# Tuning a minibinder against a UBP-type domain

The target, from a UBP-type domain-containing protein: MRECPHAAELPRPEPTPLSETCPECAADGTHPVQLRLCLLCGHVGCCDSSAGQHATKHFKDTGHPVMRTFEPGEKWRWCFVDGSIV

The starting design, a 94-residue minibinder: SSPPERVADALMENVLEQRGSYSLQVFLLKVLEKGIKETLRPDEREIYLEAKKRVKKERSYKRMERIFKEAVIKLVENGGSGADYFGEILRVAQ

The target site has a hydrophobic side, formed by Trp76, Trp78 and Ile85 on strands near Gly83, and a polar side around Arg36 and the loop carrying Asp48, Ser49 and Ser50. The binder meets it mainly with helices 1 and 5 and two loops.

All structures and binding outcomes here are computed, not measured. Each round mutates the running best binder and is compared with it, and mutations carry forward only where stated.

## Round 1: P3F + L11I

Neither Pro3 nor Leu11, both in binder helix 1, has a steady target contact. The pair is predicted to be beneficial and carries forward. Phe3 rests against target Gly83, while Ile11 stays off the interface. The ring may add useful contact, but the two mutations cannot be judged separately.

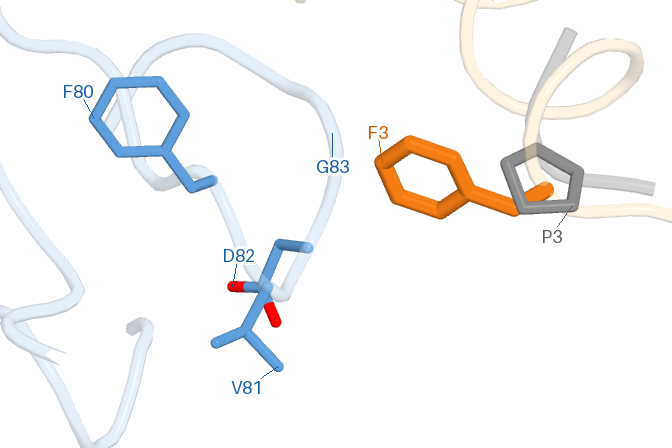
P3F near target Phe80 to Gly83, with the old side chain gray, the new one orange and target residues blue. In every panel, a dashed line is a polar contact in that particular model; the description keeps to bonds found in a majority of the models.

## Round 2: T39I

Thr39, in a binder loop, grazes target Ser49. Predicted affinity decreases sharply, and the complex cannot be modeled reliably. The loop may need threonine's hydroxyl, though there are no contacts to confirm this.

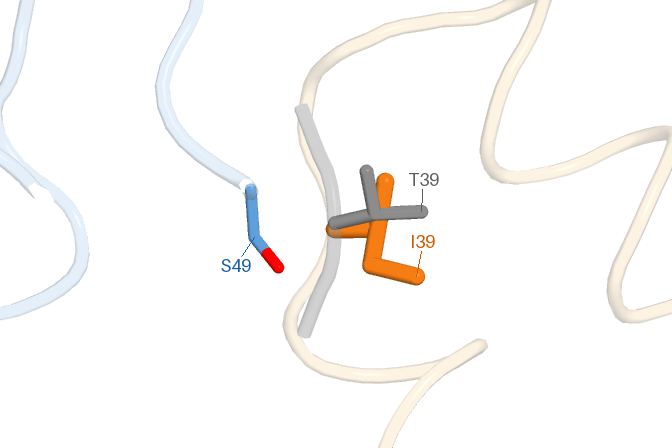
T39I beside target Ser49.

## Round 3: L40K + F86H

The binder's loop residue Leu40 touches target His31 and Val33, while Phe86 in helix 5 meets target Trp76 and Ile85. The combination is predicted to be neutral and is not kept. Lys40 loses target His31 but retains a backbone hydrogen bond to Ser49, and His86 trades target Trp76 for Trp78. The effects could be small or could cancel.

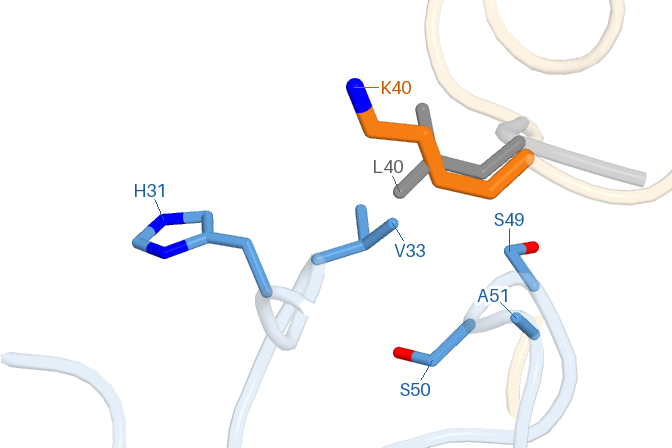
L40K with target His31, Val33 and Ser49.

## Round 4: S81T

From a binder loop, Ser81 hydrogen-bonds to target Asp48 and touches Phe80. Threonine is predicted to weaken binding. It keeps those contacts and adds target Thr56, while binder Arg41 loses target Ser49. Perhaps the extra methyl group nudges a close fit out of place.

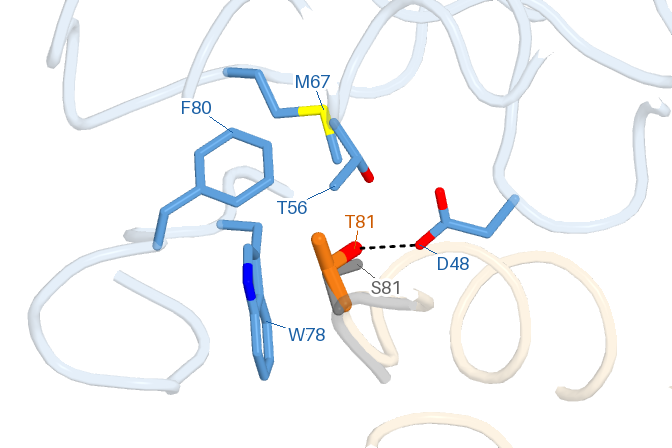
S81T among target Asp48, Thr56 and Phe80.

## Round 5: A10N

Ala10, in binder helix 1, only brushes target Gly83 and Ser84. Predicted affinity increases greatly, and A10N joins the running best. Asn10 hydrogen-bonds to the target's Gly83 backbone and lies against Ser84, and binder Arg41 gains a bond to the backbone of target Ala51. The amide probably satisfies a backbone group that alanine's methyl cannot.

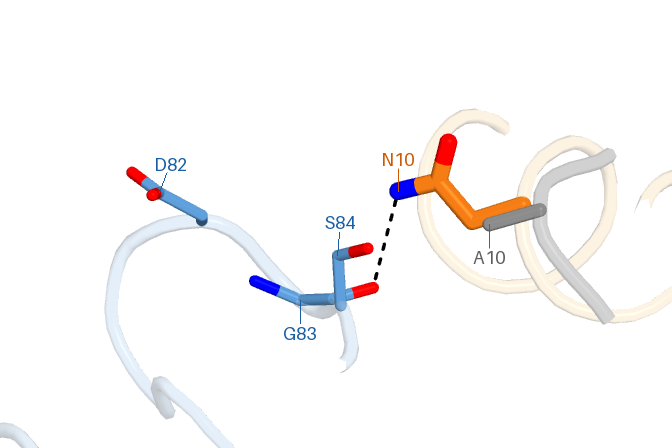
A10N with target Asp82, Gly83 and Ser84.

## Round 6: F3I + G87D

Binder Phe3 contacts target Gly83, and Gly87 in helix 5 skims target Trp76. The predicted effect is negative. Ile3 has no lasting contact, while Asp87 hydrogen-bonds to target Gln34 and Trp76 but sits near the negative Glu74. Lost packing, charge repulsion or both may outweigh the new bonds.

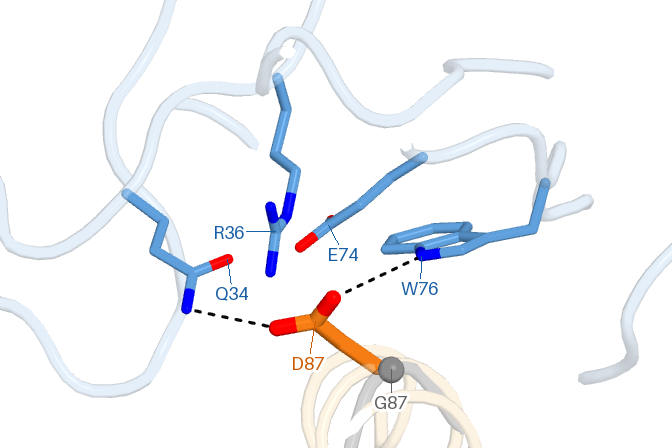
G87D near target Gln34, Glu74 and Trp76.

## Round 7: G82W

The binder's loop residue Gly82 lightly touches target Asp48 and Trp78. Tryptophan is predicted to be strongly deleterious, and no dependable bound arrangement emerges. There is probably too little room for it, or the loop needs glycine's backbone freedom.

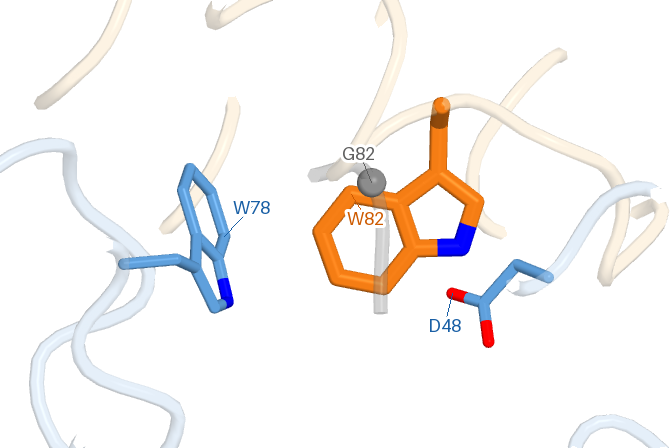
G82W beside target Asp48 and Trp78.

## Round 8: F3W + A83V

Binder Phe3 lies on target Gly83, and Ala83 in helix 5 nestles against target Trp76 and Trp78. Together the mutations are predicted to diminish binding. Trp3 adds hydrogen bonds to the target backbone at Phe80 and Val81, and Val83 reaches target Met67. However, binder Val7 loses target Trp78 and binder Arg41 its bond to target Ala51, suggesting that added bulk shifts the fit.

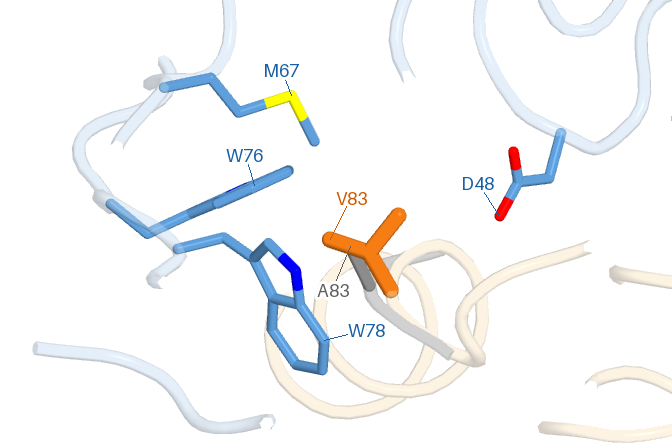
A83V with target Met67, Trp76 and Trp78.

## Round 9: R41H

Arg41 extends from a binder loop along target Ser49, Ser50 and Gln53, and hydrogen-bonds to the Ala51 backbone. With histidine, predicted affinity decreases. His41 bonds to the target backbone at Asp48 and Ser50 instead, and binder Glu44 switches from target Ser49 to Gln53. Arginine's reach or charge may matter more than these replacements.

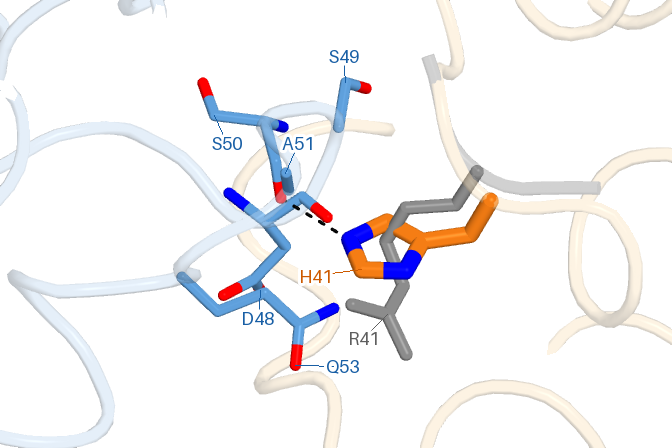
R41H along target Asp48 to Ala51 and Gln53.

## Round 10: N10L

Binder Asn10 bonds to the backbone of target Gly83 and touches Ser84. The predicted effect of leucine is strongly negative. It makes only glancing contacts, and binder Val7 loses target Trp78. Since leucine is similar in size to asparagine, the hydrogen-bonding amide is likely what counts.

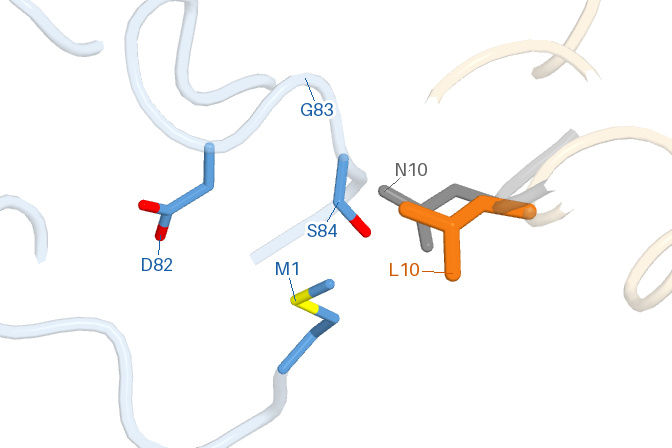
N10L near target Asp82, Gly83 and Ser84.

## Round 11: R41F

Binder Arg41 contacts target Ser49, Ser50, Ala51 and Gln53. Phenylalanine is predicted to weaken binding greatly. Of those target residues it keeps only Gln53, and binder Leu40 and Glu44 both lose hydrogen bonds to target Ser49. A nonpolar ring seems to suit this polar loop poorly and to unsettle its neighbors.

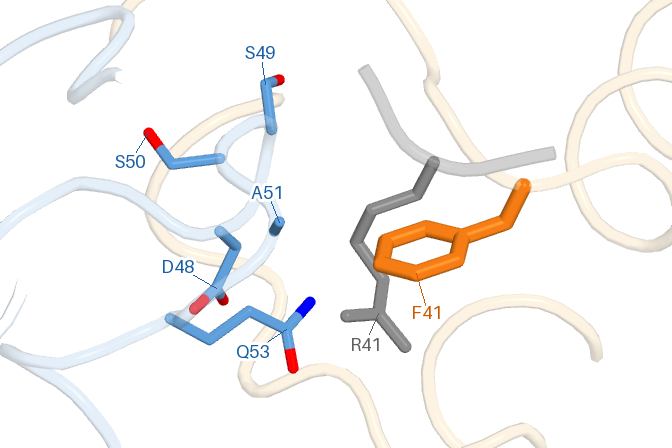
R41F with target Ser49, Ser50, Ala51 and Gln53.

## Round 12: V7Y + D84N

Val7 in binder helix 1 touches target Trp78 and Gly83. Asp84 in helix 5 forms a salt bridge with target Arg36 and hydrogen bonds with Asp48 and Ser49. Predicted affinity decreases steeply, leaving no trustworthy model of the complex. Tyrosine may crowd the interface and asparagine cannot form the salt bridge, so either could be responsible.

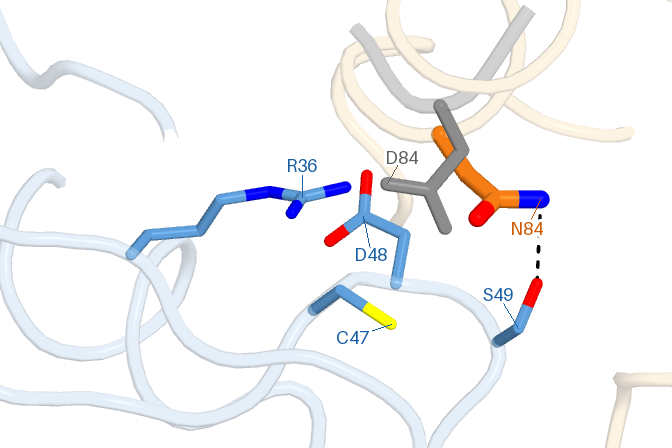
D84N among target Arg36, Cys47, Asp48 and Ser49.

## Round 13: R41Q

Binder Arg41, which follows the target loop around Ser50, becomes a shorter, uncharged glutamine. The mutation is predicted to be deleterious. Gln41 still touches target Ser49 and Ser50 and bonds to the backbone of Ser50 and Ala51, but misses Gln53. As with histidine, hydrogen bonding appears to replace arginine only in part.

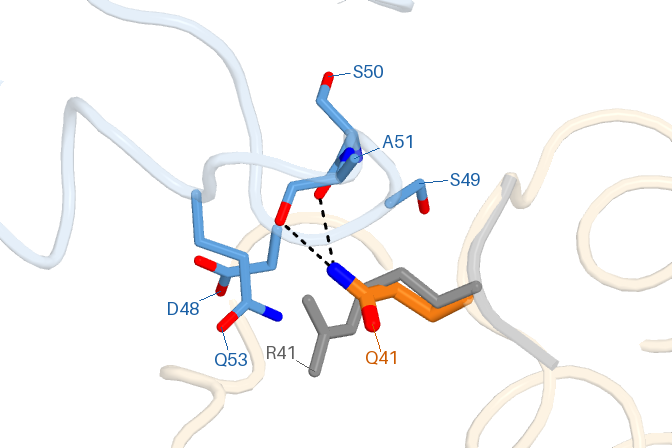
R41Q beside target Ser49, Ser50, Ala51 and Gln53.

## Round 14: G79Q

The backbone of Gly79, in a binder loop, hydrogen-bonds to target Lys60. Glutamine is predicted to diminish binding. The bond disappears, leaving faint contacts with target Gln53, Thr56 and Lys60. Glycine may permit the loop shape that this bond requires.

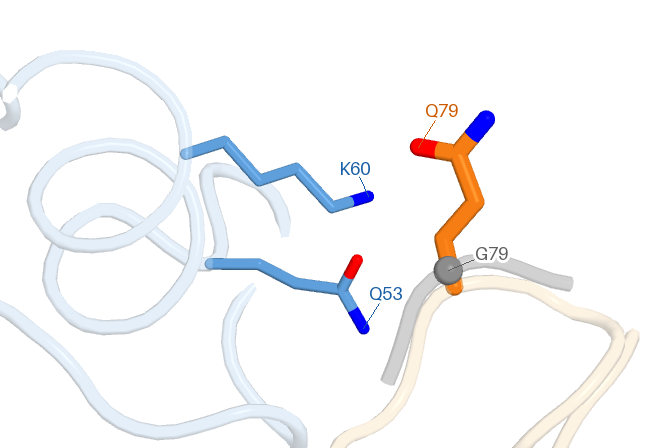
G79Q near target Gln53 and Lys60.

## Round 15: V7A + A83V

Binder Val7 meets target Trp78 and Gly83, and binder Ala83 meets target Trp76 and Trp78. The predicted effect is negative. Ala7 loses target Gly83, while Val83 again adds target Met67. Sharing A83V with round 8 casts suspicion on that valine, but neither round isolates it.

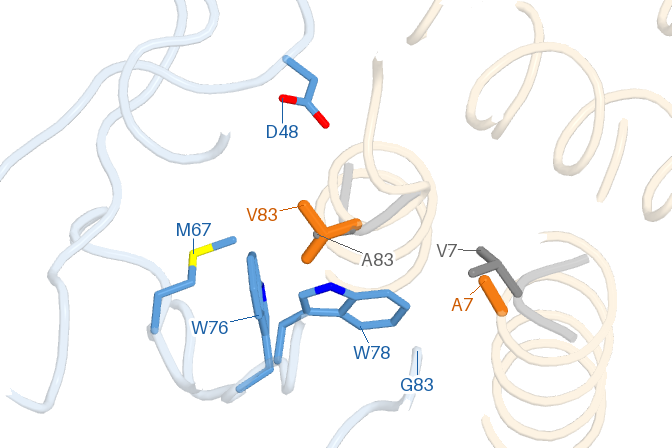
V7A + A83V with target Met67, Trp76, Trp78 and Gly83.

## Round 16: F86H

Binder Phe86 sits against target Trp76 and Ile85. Histidine is predicted to boost binding and enters the running best. It has the same partners, so the contacts do not explain the gain. L40K may have masked a benefit in round 3, although that design also lacked Asn10.

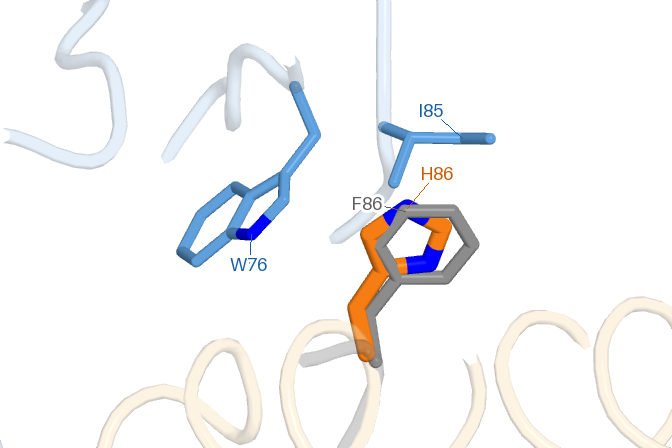
F86H beside target Trp76 and Ile85.

## Round 17: S21D + Y85F

Ser21 in a binder loop and Tyr85 in helix 5 have no persistent target contacts. Predicted affinity increases, and both mutations are kept. Neither new residue engages the target. Binder Arg41 and Glu44 leave target Ser49, and Glu44 bonds to target Gln53. The cause is unclear and may lie in the binder's own fold.

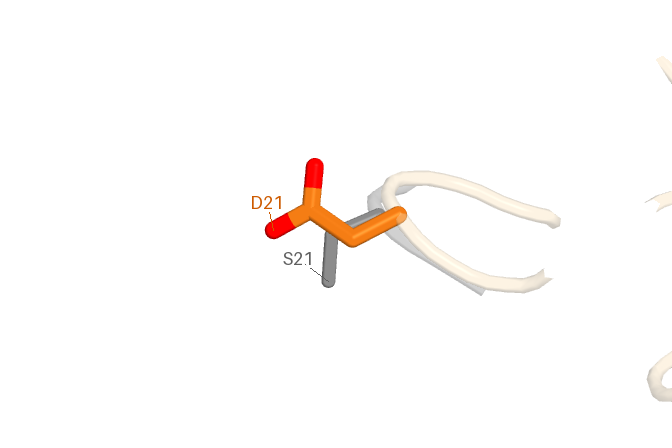
S21D, with no target residue close enough to draw.

## Round 18: E13S + E38Q

Glu13 in binder helix 1 has no steady partner, and Glu38 in helix 2 grazes target Val33, Gln34 and Ser49. The pair is predicted to be neutral, so the running best stands. Gln38 contacts target Val33 and hydrogen-bonds to Gln34 and Ser49, perhaps only replacing bonds to water.

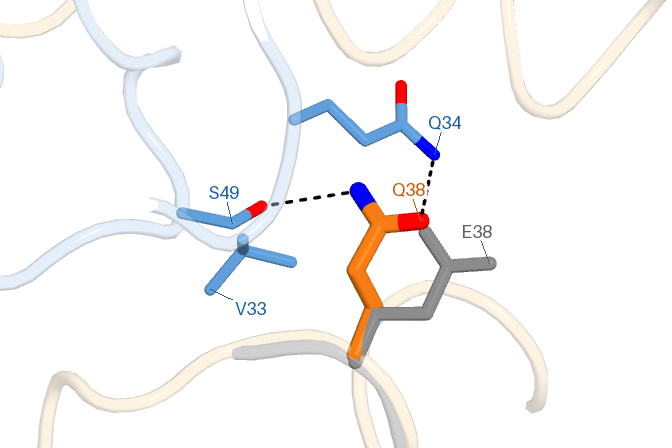
E38Q with target Val33, Gln34 and Ser49.

## The final design

The overall best comes from round 17 and carries P3F + A10N + L11I + S21D + Y85F + F86H. Its interface is modeled with confidence, and its predicted binding is far better than the starting design's.

Its sequence: SSFPERVADNIMENVLEQRGDYSLQVFLLKVLEKGIKETLRPDEREIYLEAKKRVKKERSYKRMERIFKEAVIKLVENGGSGADFHGEILRVAQ

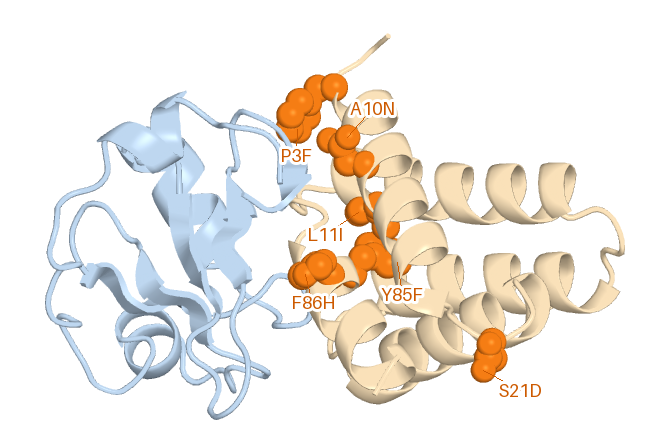
The final complex, with the target pale blue, the binder pale orange and side chains that differ from the start as orange spheres.

## What this target wants

Around the target's hydrophobic side, the predictions favor asparagine at binder position 10, bonding to the backbone of target Gly83, and histidine at 86, against target Trp76 and Ile85. Binder Phe3, Val7 and Ala83 supply nonpolar contact, though none is tested alone.

On the polar side, they favor arginine at binder position 41 over histidine, glutamine and especially phenylalanine, along with the small loop residues Thr39, Gly79, Ser81 and Gly82. The best model also retains a backbone bond from binder Leu40 to target Ser49, and salt bridges from binder Asp84 and Arg91 to target Arg36 and Glu74, respectively.

The predictions disfavor hydrophobic replacements at binder positions 10, 39 and 41, and extra bulk at 79, 81, 82 and possibly 83. Added contacts alone are a poor guide here, since several variants gain them while disturbing the fit nearby.